# Design Note: Sequence Changes in a Minibinder Against a DUF59 Domain-Containing Protein

The target was the DUF59 domain-containing protein from an Actinomycetes bacterium.

Target sequence: MNFAERGSLMWNEIESAINSIPDPCSVAAHSPMGLVEMGLLEKLEIDDGGEVTVRLRLTSPTCLQVGYFSHEITERVGVLEGVTSVVVTNDLGLDWTPDMIAPKAAAARHLKLLSMGATR

Starting binder sequence: SEEEKEELIEEIKEFRKKLKKYLKKMEKLEDKNPDRIKKLRKQLEYMYDEMLIALNGLRNLDDDDDFVFSHLKFHVEFSDELEELIEDLIKKYN

Here is the predicted structure of the unmutated complex.
Amino acid sequence: MNFAERGSLMWNEIESAINSIPDPCSVAAHSPMGLVEMGLLEKLEIDDGGEVTVRLRLTSPTCLQVGYFSHEITERVGVLEGVTSVVVTNDLGLDWTPDMIAPKAAAARHLKLLSMGATR
Amino acid sequence: SEEEKEELIEEIKEFRKKLKKYLKKMEKLEDKNPDRIKKLRKQLEYMYDEMLIALNGLRNLDDDDDFVFSHLKFHVEFSDELEELIEDLIKKYN
């Protein structure tokens, strides 16, 4: 099922394309992050026919951006060499927590909150 | 428009009040309940802080991005749906 290995050139190109899509929540927070940095990429599978399956972990049960994510992933991953199709699915938004944000991105957000007088 | 921005600011303030109320309720339930309540609380805390950052940006008029504005507006418009979900969880685990 996972024909291309994690860390391969094809895997890295697909993951980078996904991460080139800014998460709207992070942009609203003035700390823009890509979908991978935000912790939204739950699973990436690439079969030997070039079919790419992307499973998203949504930030909340009421996440409104699934259509945006699906469209952008299909557009950016679908044009990559070797990719024959793109399937995007998502969870129910019950598992994501802020701890899943990449440490460097989380630190940048924390500094922004501190500059505004927030304490956490 | 300027009028739409002022309306959104007030709506975000109300949304943050709702989130703070539910964060307090979630704290009381967390000791009795499984990881599901803890995860939801962390998601709401993230959202609460995110809305504070958004308010700061909107008030300063430094970031008048239509993408950001639309995202925030959707968030506020579906706050009743989030509230209903939270109340259902509180009822289930109370």

All structures and binding outcomes below were computed; none was measured in an assay.

## 1. Y46S

If Y46S was made, binding to the target was predicted to be poorer, so the starting design remained the parent. Residue 46 sits in helix 2 of the binder. In the parent, Y46 lay against target M38, W96, P98, I101 and R109, and its backbone hydrogen-bonded to R109. S46 kept that backbone bond and added a hydrogen bond to R109, but it touched only W96 and P98 among the nonpolar residues. The likely reason is that serine is too small and polar to replace the lost aromatic surface.

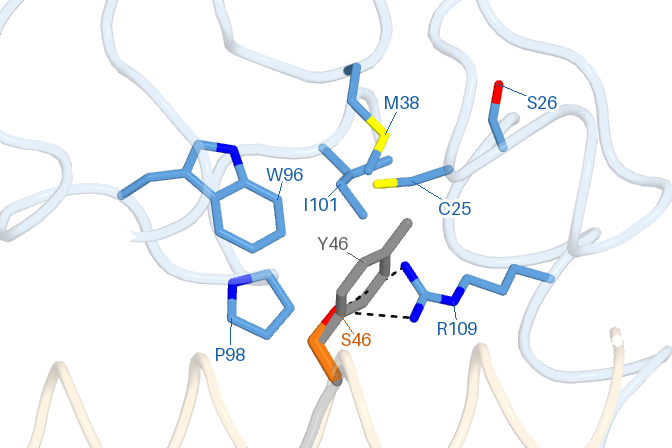
Close-up of Y46S with the old side chain in gray, the new one in orange and target residues, including M38, W96, P98, I101 and R109, in blue. Only one of the repeated predictions is pictured each time, with dashes for its possible hydrogen bonds; a bond that most other predictions lack is treated as absent in the text.

## 2. Y46K + A54G

For the binder in complex with the target, the Y46K + A54G mutant was predicted to be a strongly affinity-reducing variant, and the parent was kept. Both changes fell in helix 2. Y46 held the broad aromatic contact described above, while A54 made only slight contact with target A28. The mutant's predicted pose was too uncertain for its new contacts to be read. Lysine offers a charge where the parent had an aromatic ring, which may have contributed, but the share due to A54G could not be separated.

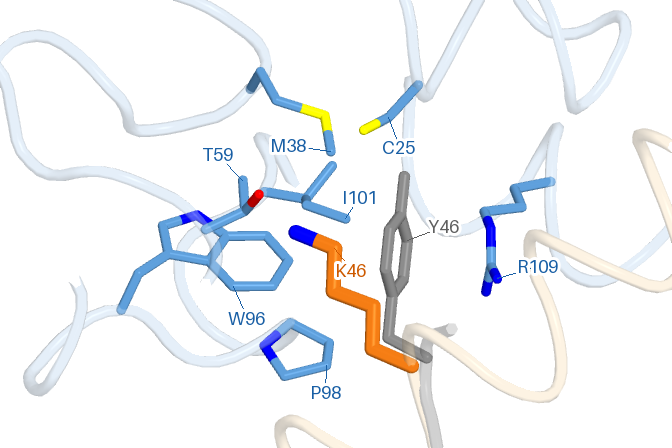
Close-up of Y46K, with the variant laid onto the earlier design's pose, near target M38, W96, P98, I101 and R109.

## 3. D63P

With D63P, the overall complex was predicted to be just as tightly bound, and the parent did not change. Residue 63 lies in the loop between helices 2 and 3. Neither the original aspartate nor the new proline had a lasting contact with the target, which probably explains the small effect. Elsewhere, binder E45 gained contact with target R120, while binder H71 lost its contact with target C25.

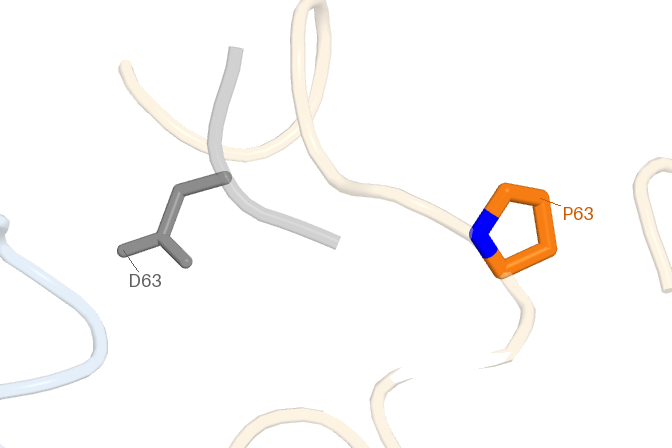
Close-up of D63P, with the old binder laid onto the new pose and no target residue close enough to be drawn.

## 4. D49K + E50D

Relative to the parent, D49K + E50D was predicted to make the binder an equivalent binder of the target, and neither change was carried forward. Both residues sit in helix 2. D49 had packed against target L113 and R120 and formed a salt bridge with R120; K49 kept only the L113 contact. E50 had touched its surroundings lightly, whereas D50 packed against target A29 and formed a salt bridge with R109. The ionic contact gained at one position may have offset the one lost at the other.

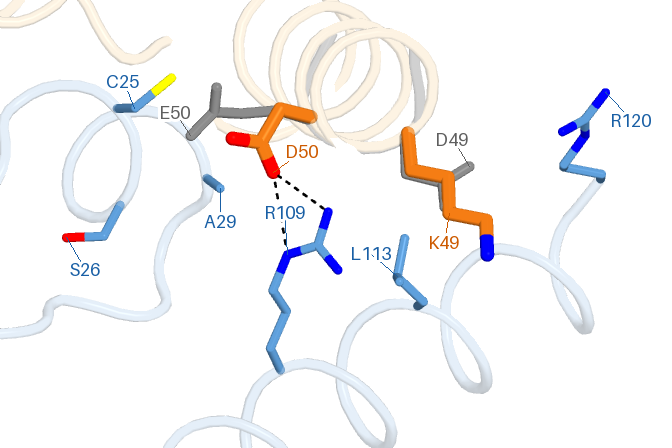
Close-up of D49K and E50D with target C25, S26, A29, R109, L113 and R120.

## 5. E81K

If E81K was made, binding to the target was predicted to be comparable, and the parent stayed in place. Residue 81 is in helix 3. Glutamate made only marginal contact with target T62, and lysine did the same. Reversing the charge probably mattered little because neither side chain had a charged partner on the target.

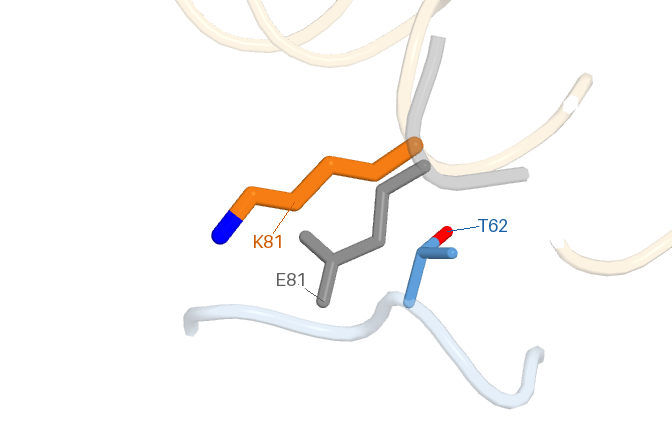
Close-up of E81K beside target T62.

## 6. F67A + V68A

For the binder in complex with the target, F67A + V68A was predicted to be an affinity-neutral pair of changes, and the parent was retained. Both positions are at the start of helix 3. F67 had packed against target P24, V27 and Y68, and A67 lost all of these contacts. Binder V68 had rested on target V27 and A28; A68 kept only A28. Losing this much nonpolar contact would ordinarily be expected to cost affinity, and the contacts do not explain why no cost was predicted.

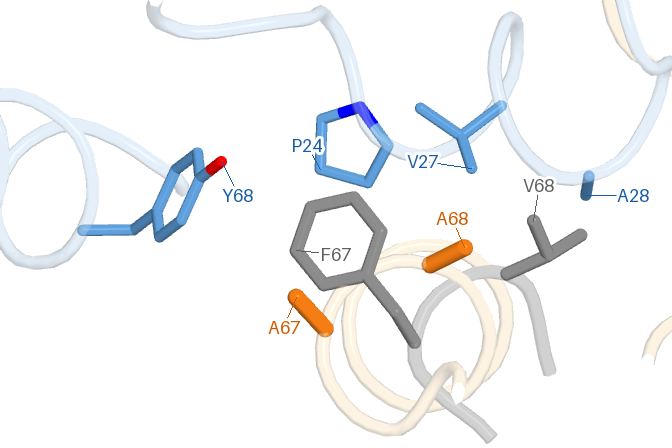
Close-up of F67A and V68A with target P24, V27, A28 and Y68.

## 7. F67M

With F67M, the overall complex was predicted to be about as tightly bound as before, so the parent was unchanged. This mutant tested position 67 alone. M67 kept the contacts with target P24 and V27 but lost the one with target Y68. Methionine is also large and nonpolar, which probably let it stand in for phenylalanine here.

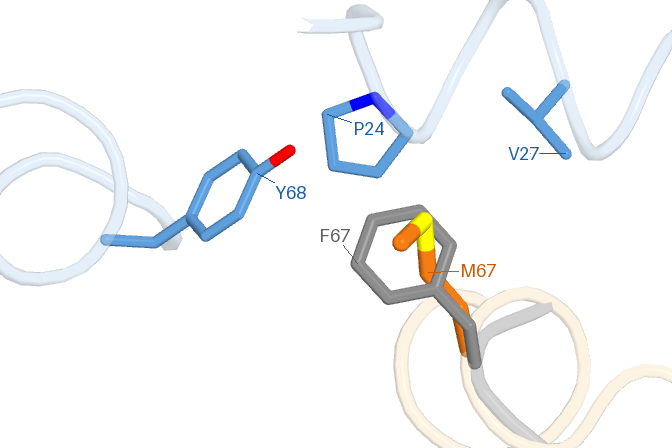
Close-up of F67M with target P24, V27 and Y68.

## 8. I53L + H71F

Relative to the parent, I53L + H71F was predicted to make the binder a better binder of the target, and the double mutant became the new parent. In helix 2, L53 packed against the same target residues as I53 had: A29, K112, L113 and M116. In helix 3, H71 had touched target P24 and C25 and hydrogen-bonded to Q65. F71 gave up that bond but packed against P24, C25, A28 and Q65. The larger nonpolar surface of phenylalanine may have helped, although the changes were made together and the gain cannot be assigned to either.

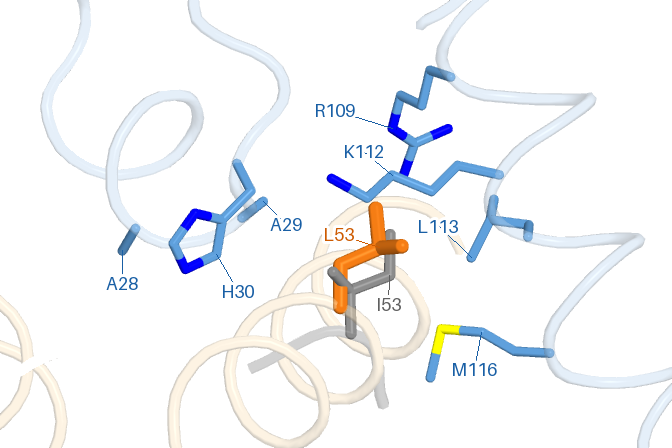
Close-up of I53L with target A29, K112, L113 and M116.

## 9. E50L

If E50L was made, binding to the target was predicted to be comparable, and E50 remained in the parent. In the new parent, this helix 2 glutamate packed against target C25 and formed a salt bridge with R109. L50 lost the salt bridge, kept C25 and gained contact with target A29. Binder R36 also gained a side-chain hydrogen bond to the backbone of target L94. Added nonpolar contact may have made up for the missing charge pair.

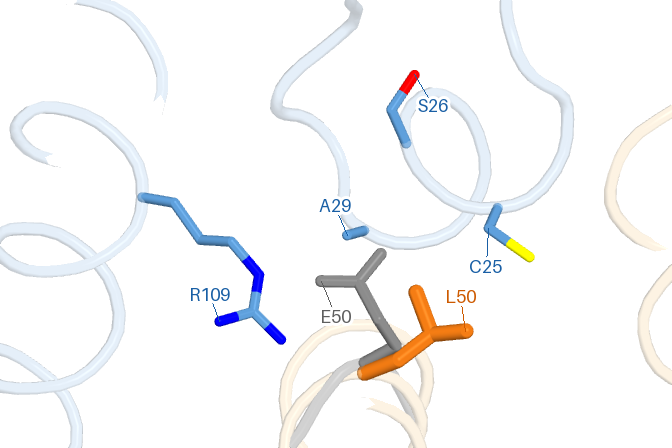
Close-up of E50L with target C25, S26, A29 and R109.

## 10. L61H

For the binder in complex with the target, L61H was predicted to be an affinity-neutral change, and the parent was kept. Residue 61 lies in the loop between helices 2 and 3. L61 had only grazed target H30, while H61 packed against it. Elsewhere, binder Y48 gained contact with target R120 and binder Y46 lost contact with target M38. These gains and losses may have balanced.

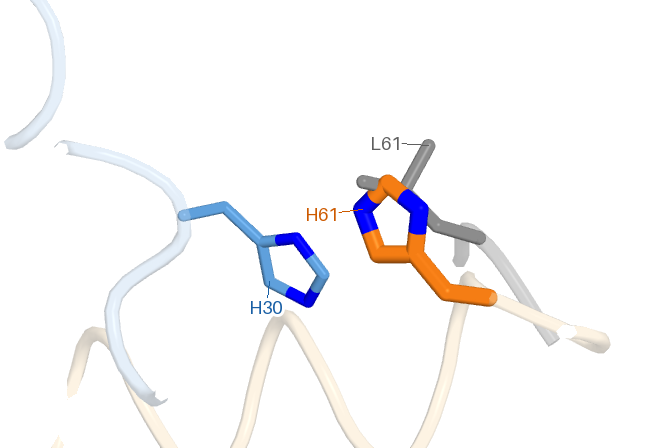
Close-up of L61H beside target H30.

## 11. K42E + F74I

With K42E + F74I, the overall complex was predicted to be just as tightly bound, and neither change entered the parent. In helix 2, K42 had packed against target T97 and formed a salt bridge with D99. E42 lost that charge pair and made only light contact with T97 and P98. In helix 3, F74 had packed against target L64, which I74 only brushed. Both sites lost contact, so the contacts do not explain the unchanged prediction.

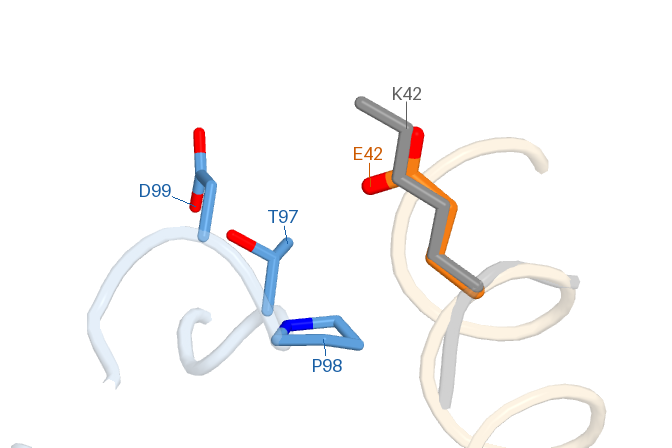
Close-up of K42E with target T97, P98 and D99.

## 12. L53V

Relative to the parent, L53V was predicted to make the binder a poorer binder of the target, so L53 stayed. V53 still packed against target A29 and M116 but lost K112 and L113. Nearby in helix 2, the backbone hydrogen bond from binder Y46 to target R109 disappeared, as did binder L52's contact with target M116. Valine's shorter side chain probably filled this nonpolar site less well.

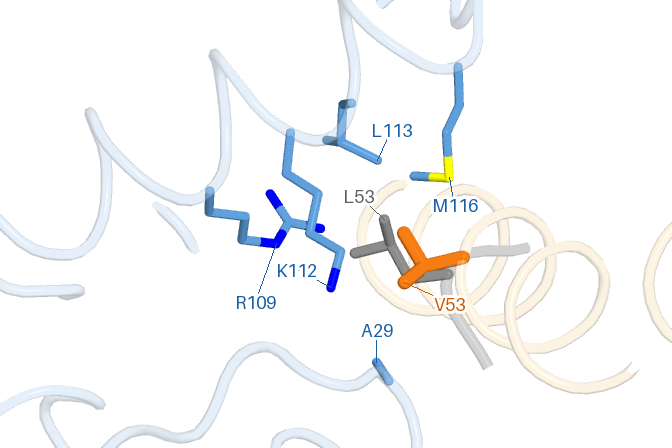
Close-up of L53V with target A29, K112, L113 and M116.

## 13. E50R

If E50R was made, binding to the target was predicted to be poorer, and the parent kept its glutamate. R50 still packed against target C25, but the salt bridge with target R109 was replaced by one with target D23. Binder L52 also gained contact with target A118. Placing a positive charge near the positive R109 was probably unfavorable, since the uncharged L50 had been predicted to be neutral.

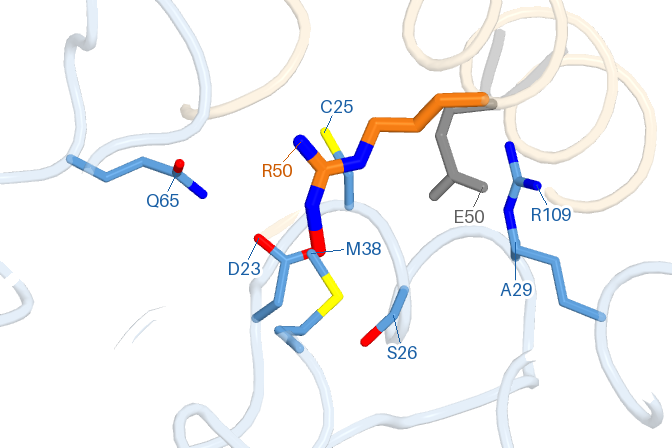
Close-up of E50R with target D23, C25, A29 and R109.

## 14. L53Y

For the binder in complex with the target, L53Y was predicted to be an affinity-reducing change, and L53 was retained. Y53 packed against target A29, L113 and M116 but lost K112. Around it, binder Y46 lost its contact with target I101 and its backbone hydrogen bond to R109, and binder D49 lost contact with target L113. Tyrosine's greater bulk may have disturbed these neighbors.

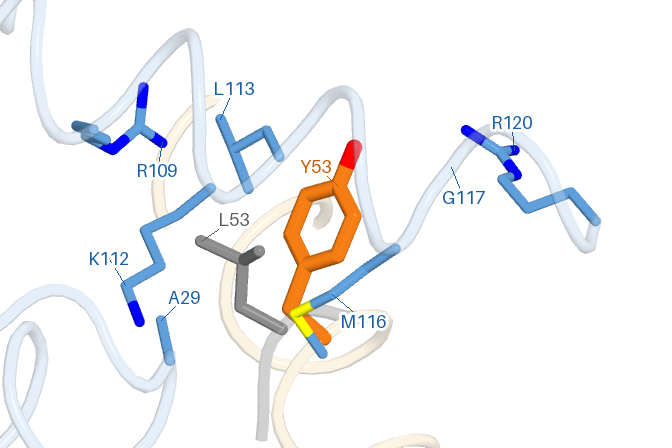
Close-up of L53Y with target A29, R109, K112, L113 and M116.

## 15. L85Y

With L85Y, the overall complex was predicted to be more tightly bound, and the change was carried into a new parent. Residue 85 is in helix 3. Both L85 and Y85 packed against target P61, so the listed contact did not change. Aromatic rings often pack well against proline, which may account for the gain.

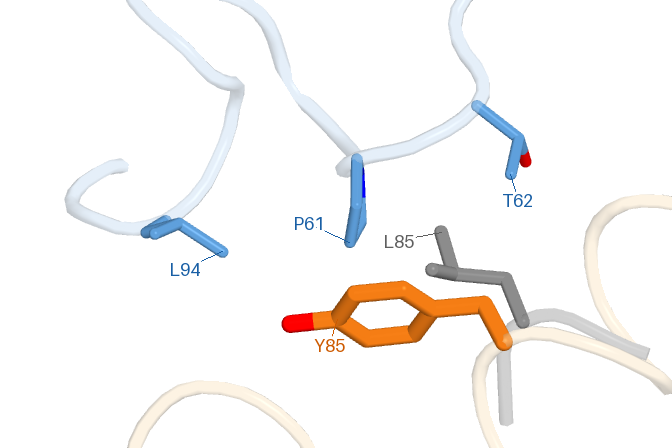
Close-up of L85Y with target P61, T62 and L94.

## 16. Y46F + M47I

Relative to the parent, Y46F + M47I was predicted to make the binder an equivalent binder of the target, and the parent was left as it was. F46 kept every contact of Y46: target M38, W96, P98, I101 and R109, plus the backbone hydrogen bond to R109. M47 had only skimmed target S60, and I47 had no lasting contact. Binder K42 also lost contact with target P98. The retained aromatic ring probably explains much of the tolerance.

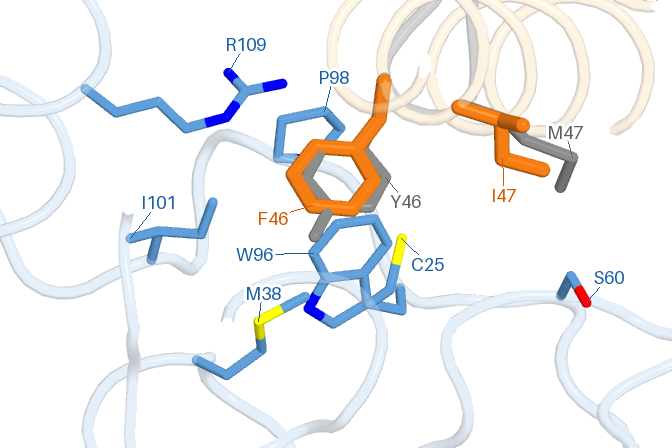
Close-up of Y46F and M47I with target M38, S60, W96, P98, I101 and R109.

## 17. Q43N + F71K

If Q43N + F71K was made, binding to the target was predicted to be poorer, and neither change was kept. In helix 2, the Q43 side chain had hydrogen-bonded to the backbones of target G93 and W96 while packing against T59 and W96. N43 bonded to the backbones of T59 and W96 and packed only against W96. In helix 3, F71 had packed against target P24, C25 and Q65; K71 met P24, Q65 and Y68.

Binder R36 gained a hydrogen bond to the backbone of target L94 and a salt bridge with D95, and binder H75 gained contact with C25. Against this, binder K39 lost packing against D95, and binder D63 lost its hydrogen bond and contact with target H30. Lysine's charge may have suited the site of F71 poorly, but the effects of the paired changes could not be separated.

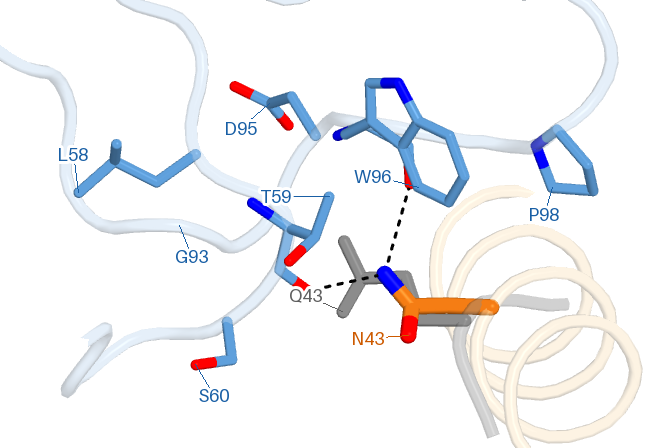
Close-up of Q43N with target T59, G93, D95, W96 and P98.

## 18. Y46F

For the binder in complex with the target, Y46F alone was predicted to be an affinity-neutral change, and Y46 remained in the parent. F46 again kept all the contacts of Y46, including the backbone hydrogen bond to target R109. Binder L40 gained contact with target P61, while binder K42 lost P98. The ring, rather than the tyrosine hydroxyl, therefore seemed to be what mattered.

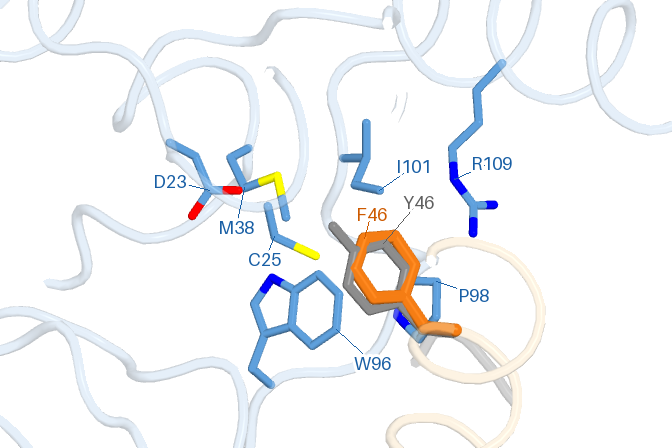
Close-up of Y46F with target M38, W96, P98, I101 and R109.

## 19. F78N

With F78N, the overall complex was predicted to be more tightly bound, and the mutant became the parent. Residue 78 is in helix 3. Both F78 and N78 packed against target L64, and binder K42 lost its contact with target P98. Replacing an aromatic residue with a smaller, polar one beside leucine would not obviously help, and the contacts do not explain the gain.

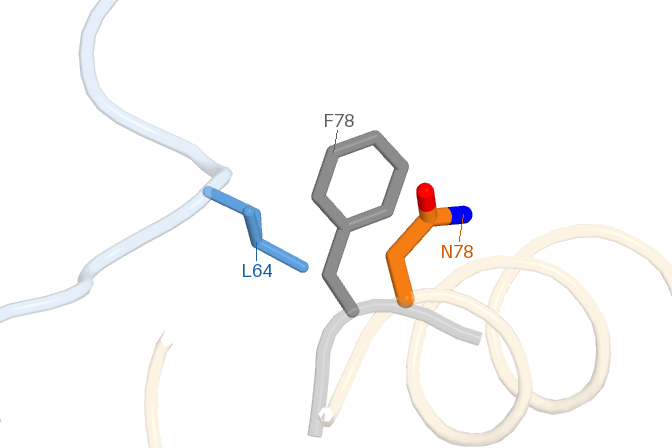
Close-up of F78N beside target L64.

## Final design and lessons

The last mutant was the best overall. It combined I53L, H71F, L85Y and F78N, and was predicted to bind far better than the starting design.

Final binder sequence: SEEEKEELIEEIKEFRKKLKKYLKKMEKLEDKNPDRIKKLRKQLEYMYDEMLLALNGLRNLDDDDDFVFSFLKFHVENSDELEEYIEDLIKKYN

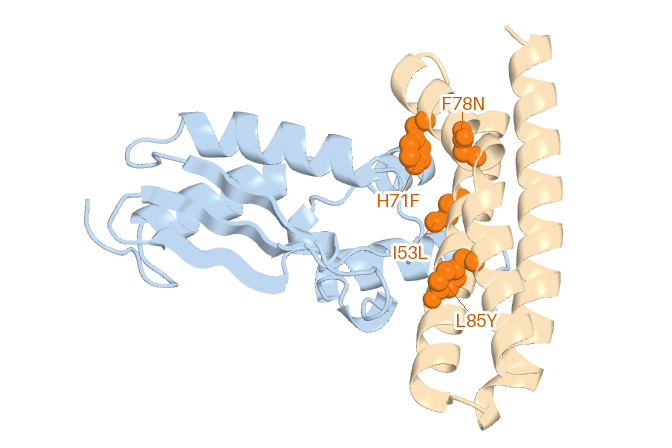
The whole final complex, with the target in pale blue, the binder in pale orange and the side chains that differ from the start shown as orange spheres.

The predictions favored a binder whose helix 2 presents an aromatic residue at position 46 to target M38, W96, P98, I101 and R109. Phenylalanine served as well as tyrosine, serine was poorer, and lysine fared much worse in a mutant that also carried A54G. Position 53 favored leucine against target A29, K112, L113 and M116. Valine and tyrosine were both poorer there, while the step from isoleucine was tested only together with H71F.

At position 50, near target R109, glutamate and leucine were comparable, and aspartate was tolerated alongside D49K. Arginine was the residue to avoid. Q43 reached the target backbone around G93 and W96, but its importance remained unsettled because Q43N was tested only with F71K.

On helix 3, the predictions favored tyrosine at position 85, against target P61. They also favored asparagine at position 78, for reasons the contacts leave open. Phenylalanine at position 71, near target P24, C25 and Q65, belonged to a favorable pair, and lysine there to an unfavorable one, so a nonpolar aromatic side chain is a reasonable but unproven preference.

Other positions looked more forgiving. Changes at 61, 63, 67 and 81 were predicted to be neutral when made alone, as were the pairs F67A + V68A and K42E + F74I. For this target, the predictions favor protecting the nonpolar contacts of positions 46 and 53 first, and keeping positive charge away from R109.